Mutating a helical minibinder against ribosome-recycling factor

A loop phenylalanine is the landmark of this site on Pseudomonas fluorescens ribosome-recycling factor. It shares the surface with two adjacent tyrosines, a pair of serines, a glutamate and an arginine.

Target sequence: MINEIKKDAQARMQKSLESLSHAFGQIRTGKAHPSILGSVMVPYYGSDTPISSVANITVKDSRTLQVVAFERNMLGAVDKAIQSAGLNLNPTNLGELLLISMPALTEETRKGFTKQARSAAEDARVAVRNIRRDALGDLKKLVKDKEISEDEERRATADIDKLTKDAEAQITKATEEKEKDLMAV

Starting 80-residue minibinder: SAKTAAEYLEILRREIGNPNEKIEAQLREIADAVNRGASEEEVDALKRALVKEHGLPGDDIRYLHLFVWALYEEAEARRQ

The predicted pose of the binder on its target:
């Protein structure tokens, strides 16, 4: 009925916002996070082993990772593995730990990430508009089948339009925040 | 807040599954070595033997290292 249509539209719009947030999470802003080293493999006594299995990786500050090998004699191997991973990272070896500063974004890379963010935002807006169209189509079918009145349809349409407007505002706000983050680095 | 060695050991046991007696004996041997002040090389060799003999995957290796790291921290705290 009407409440099911509104709940479905709201849930689908929420999923579109979550997908946008995920897409923005894939756009690196130069902030430190242990997952940046997720592809690094370290030789551990005859086997290539994920770095997270042989070292403790923590965020020292917003642009710096700290890496401490669980076995002290592995710190050199961990250091070399990070340098060889093609991540443009150059750890500073302090003897008992590594510090890794995040590289600055180039202007070209920043422009590319901005374009990527705007593209993801546009995809989210299209998804929200398609969800609205589907919900309005469902309401029109209920009127045709005489399950609701035209006046009930009109009120439900206003509710769907409010959900749409709120979702689009959230997309705009998230995109502005992401673009600010990209300009700050 | 860091987990205790006992908490990491319990997690490691769950990740391995049903512990066989040899794995349990090797984990006790590692804990005993840390507590008696054995060299890092000796403890590392015991860890390596456990990993290699039982084919531990990366997540199990991580929890083994965290268990031993917590043992060292607890042993250091007892000396103060």
């Amino acid at each position: 009925m009407i409440n099911e249509i509104k709940k479905d539209a709201q849930a689908r719009m929420q999923k579109s916002l979550e997908s946008l947030s995920h897409a923005f999470g894939q756009i690196r802003t130069g902030k430190a996070h242990p997952s940046i080293l997720g592809s690094v493999m370290v030789p551990y006594y005859g086997s290539d082993t994920p770095i997270s299995s042989v070292a403790n990786i923590t965020v020292k500050d917003s642009r710096t990772l700290q890496v401490v090998a669980f076995e002290r004699n592995m710190l050199g191997a961990v250091d070399k593995a990070i340098q060889s991973a093609g991540l443009n990272l150059n750890p500073t070896n302090l003897g008992e730990l590594l510090l890794i500063s995040m590289p600055a974004l180039t202007e070209e890379t920043r422009k590319g990430f901005t374009k990527q963010a705007r593209s993801a935002a546009e995809d989210a807006r299209v998804a929200v508009r398609n969800i609205r169209r589907d919900a309005l189509g469902d309401l029109k079918k209920l009127v045709k089948d005489k399950e609701i009145s035209e006046d009930e349809e009109r009120r439900a349409t206003a509710d769907i339009d409010k959900l749409t407007k709120d979702a689009e505002a959230q997309i705009t706000k998230a995109t502005e925040e992401k673009e600010k983050d990209l300009m700050a680095v | 807040s860091a987990k205790t060695a006992a908490e990491y050991l319990e997690i490691l046991r769950r990740e391995i599954g049903n512990p066989n007696e040899k794995i349990e004996a090797q984990l006790r041997e590692i804990a005993d070595a840390v507590n008696r002040g054995a060299s890092e090389e000796e403890v590392d060799a015991l860890k390596r033997a456990l990993v290699k003999e039982h084919g531990l995957p990366g997540d199990d290796i991580r929890y083994l290292h965290l268990f031993v790291w917590a043992l060292y921290e607890e042993a250091e705290a007892r000396r103060q």

The structures and binding effects here all come from a prediction model, so treat them as plausible estimates that nobody has measured.

Binder helix 4 lies against that phenylalanine, target F70, and reaches target Y44, S52 and S53. Helix 3 faces target Y45, E71 and R72. Each candidate is made from the template, meaning the best design so far.

The first candidate is E40D+G58A. Binder E40, on helix 3, rests against target R72 in a salt bridge, while G58, on helix 4, makes a backbone hydrogen bond to target S53. Predicted affinity is about the same, so the template stays. Both polar interactions survive and A58 touches target P50, but binder K47 loses its salt bridge to target E71. Small gains and losses may cancel.

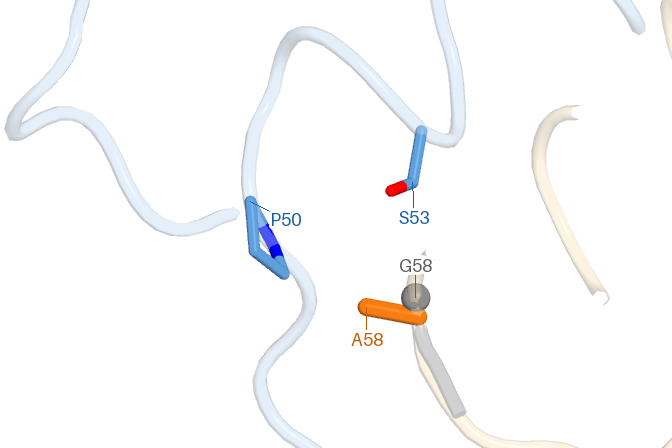
G58A beside target P50 and S53, with the old side chain gray, the new one orange and target residues blue. Here and below, any dashes link polar atoms that lie close in one sampled model; some don't hold up in repeat predictions, and the text doesn't count them.

Next comes D44K, which reverses the charge of a helix 3 aspartate lying against the similarly negative target E71. Predicted affinity decreases. K44 still touches E71 and hydrogen-bonds to target N73, but binder E40 loses its salt bridge and binder K47 its packing against E71. Perhaps another positive charge near K47 and target R72 upsets the existing charge network.

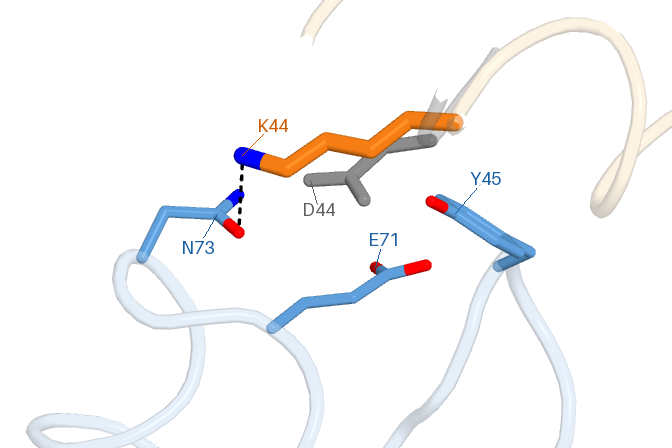
D44K with target Y45, E71 and N73.

D44K+R62L+H65N+W69N combines that reversal with three helix 4 mutations. Binder R62 contacts target S52 and S53, H65 contacts target Y44, F70 and E71, and W69 covers target N56, V68 and F70. This is expected to be a far weaker binder. It cannot be placed reliably on the target, possibly because so much of the contact face changes at once.

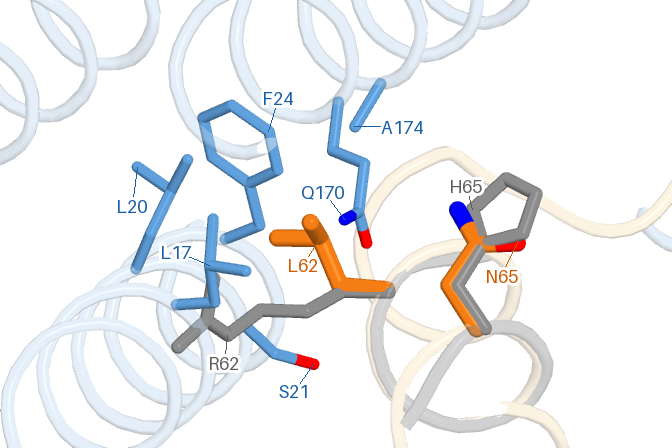
R62L and H65N near target L17, L20, S21 and F24, with the old binder overlaid on the new pose.

R62Y changes only the arginine that lies along the two target serines and hydrogen-bonds to the S52 backbone. Predicted affinity is far lower, and the pose is too uncertain to read contacts from. A rigid, neutral ring is probably a poor substitute for a flexible hydrogen-bond donor on this polar patch.

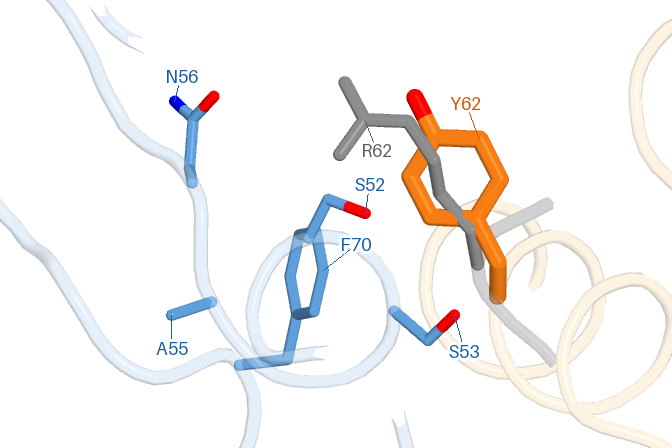
R62Y with target S52, S53, A55, N56 and F70.

K47L+H65L puts leucines in place of the helix 3 lysine paired with target E71 and the helix 4 histidine hydrogen-bonded to target Y44. Predicted affinity decreases sharply, with no dependable binding geometry. Leucine can make neither polar interaction, which is a likely cause, though the two effects cannot be separated.

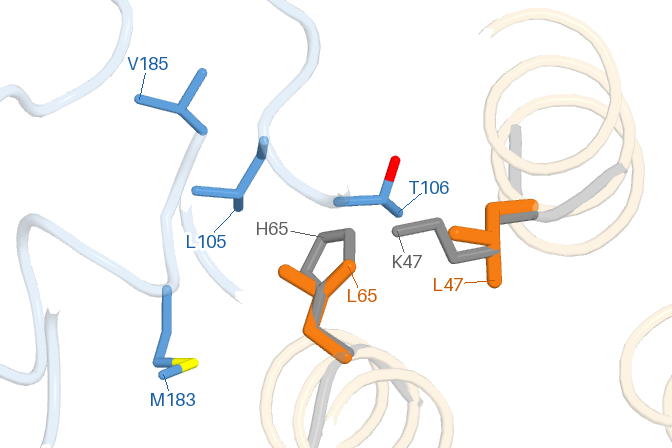
H65L and K47L near target L105, T106, M183 and V185, with the old binder overlaid on the new pose.

In R48H+K52E, both mutations fall on helix 3, where R48 leans on target Y45 and K52 has no consistent partner. Predicted affinity is higher, and this becomes the template. H48 nestles against target Y44, Y45 and E71, hydrogen-bonding to the latter two, and E52 also meets Y45. A compact polar ring seems well suited to a spot that mixes aromatic and acidic side chains.

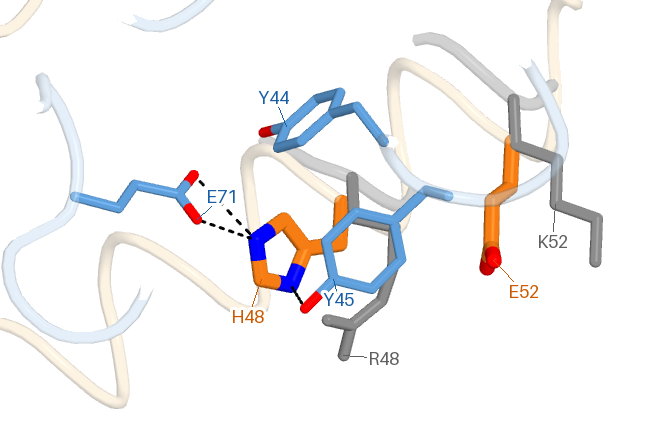
R48H and K52E with target Y44, Y45 and E71.

E40D+W69R shortens the acid paired with target R72 and replaces the tryptophan over target N56, V68 and F70, which in this template also hydrogen-bonds to the F70 backbone. Predicted affinity is essentially unchanged, and neither mutation is kept. D40 has no lasting contact, and R69 only grazes N56 and F70. The contacts do not explain why these losses cost so little.

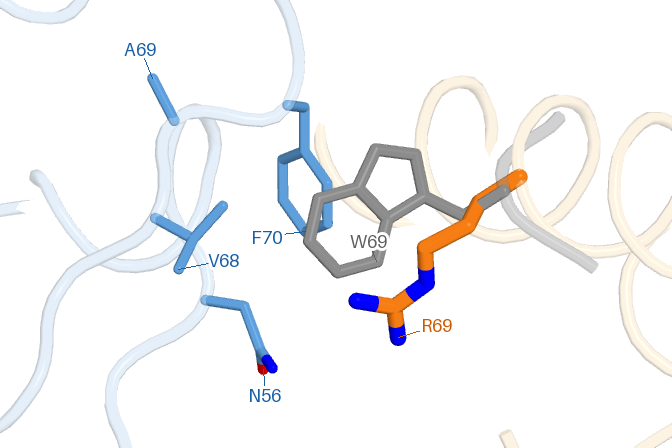
W69R with target N56, V68, A69 and F70.

I61L+W69F makes two conservative swaps on helix 4, at the isoleucine touching target Y44 and the tryptophan on target F70. The candidate is expected to be a weaker binder. L61 touches target Y44 and S53, F69 finds no regular partner, and the hydrogen bond to Y44 passes from binder H65 to binder H48. Since position 69 has just shed contacts without evident cost, rearrangement around Y44 is a plausible culprit, but neither mutation is tested alone.

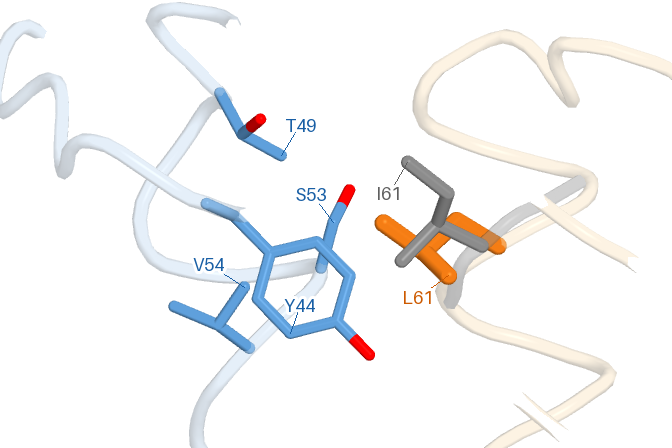
I61L with target Y44, T49, S53 and V54.

D44K is now applied to the template carrying H48 and E52, where the aspartate still sits against target E71. Predicted affinity is much lower. K44 keeps touching E71, but once more binder E40 loses its salt bridge to target R72, and binder K47 its packing on E71. The repeat suggests that this charge has to suit the whole neighborhood, beyond the one residue it touches.

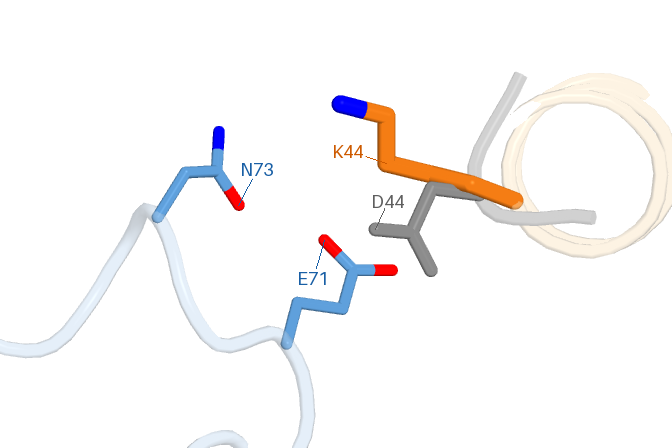
D44K with target E71 and N73.

H48R puts arginine back in place of the histidine contacting target Y44, Y45 and E71, leaving binder E52 as it is. Predicted affinity decreases. R48 reaches only Y45, and binder V51 and H65 stop packing against Y44. This isolates a contribution from the histidine, which probably helps seat both helices around the target tyrosines.

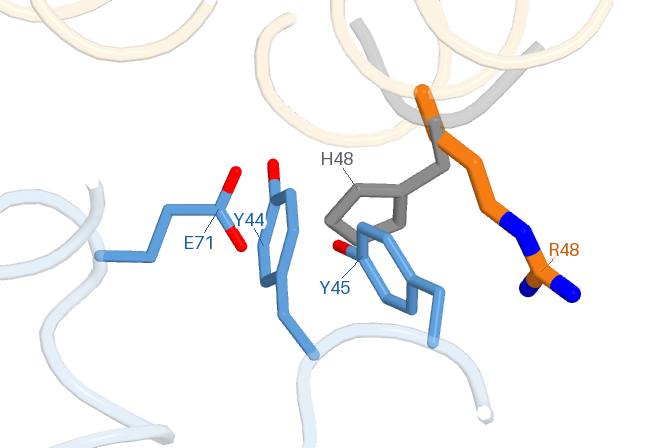
H48R with target Y44, Y45 and E71.

G17E+H48R+E52R+W69R alters a loop glycine with no regular target contact, the histidine and glutamate on target Y45, and the tryptophan on target F70. A far weaker binder is expected, and no trustworthy pose emerges. Losing H48 probably contributes, and three added arginines may make the face too positive.

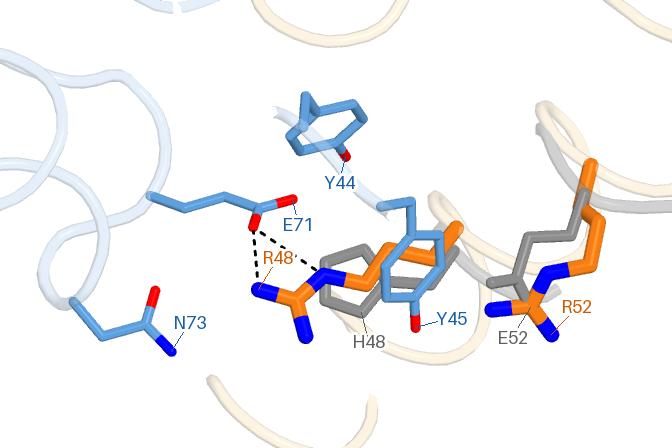
H48R and E52R with target Y44, Y45, E71 and N73.

E40Y+R62Q+H65M+W69S replaces the binder side chains that make polar interactions with target R72, S52, Y44 and F70, respectively. Predicted affinity decreases greatly. The placement is too doubtful to assign new contacts or single out a cause, although every candidate that changes binder R62 or H65 fares this way.

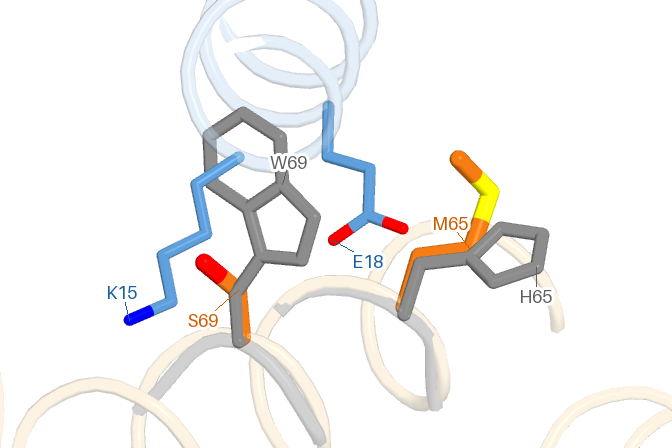
H65M and W69S near target K15 and E18, with the old binder overlaid on the new pose.

W69M exchanges just the tryptophan that spans target N56, V68 and F70 and bonds to the F70 backbone. Predicted affinity increases, making this the template. M69 touches only F70, so the contacts alone do not account for the gain. A flexible sulfur-containing side chain may simply settle comfortably against the aromatic ring.

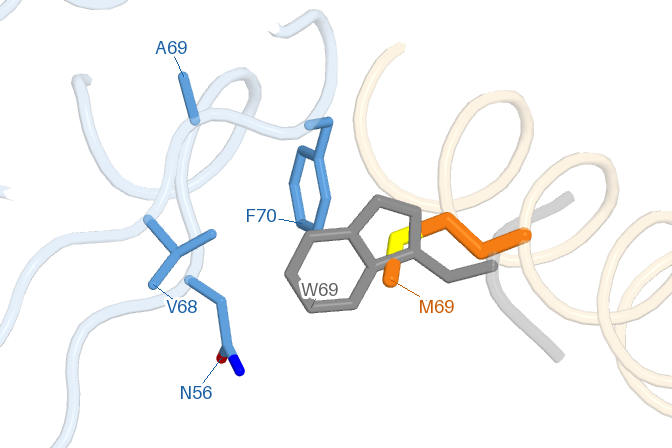
W69M with target N56, V68, A69 and F70.

A2E+P19Y+A25G+M69W changes two binder loop residues and a helix 2 alanine, none in sustained contact with the target, along with the methionine on target F70. This is expected to be a stronger binder, and all four mutations are kept. W69 regains target N56, V68 and the hydrogen bond to the F70 backbone, while the other three stay off the interface. Since tryptophan on its own trails methionine, those three presumably help indirectly, perhaps through the binder's fold, but which of them matters is unknown.

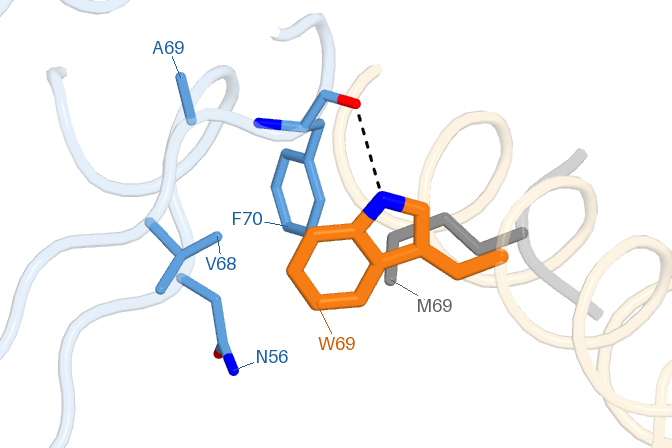
M69W with target N56, V68, A69 and F70.

That candidate is the best design overall: SEKTAAEYLEILRREIGNYNEKIEGQLREIADAVNRGASEEEVDALKHALVEEHGLPGDDIRYLHLFVWALYEEAEARRQ

It carries A2E+P19Y+A25G+R48H+K52E relative to the start. Its predicted affinity is far higher than the starting design's, with moderate confidence in the modelled interface.

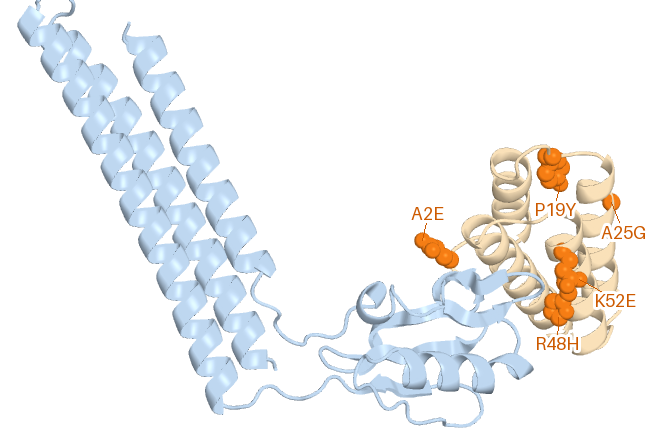
The final complex, with the target pale blue, the binder pale orange and side chains that differ from the start as orange spheres.

Against this target, the predictions favor side chains that both pack and hydrogen-bond around the aromatic residues. The clearest cases are binder H48, against target Y44, Y45 and E71, and binder R62, which in the final model bonds to target N56 and the backbones of S52 and A55. Binder H65 on target Y44 and K47 on target E71 also look worth keeping, though they are only changed in combination. Hydrophobic binder V51 and I61 pack against target Y44, and L66 against target F70. Binder position 69 is more forgiving, with methionine and tryptophan each appearing in an improved template.

The predictions disfavor arginine at binder position 48, tyrosine at 62, and replacing several polar anchors together. They also disfavor lysine at binder position 44, where aspartate does better in both backgrounds despite sitting beside the negative target E71.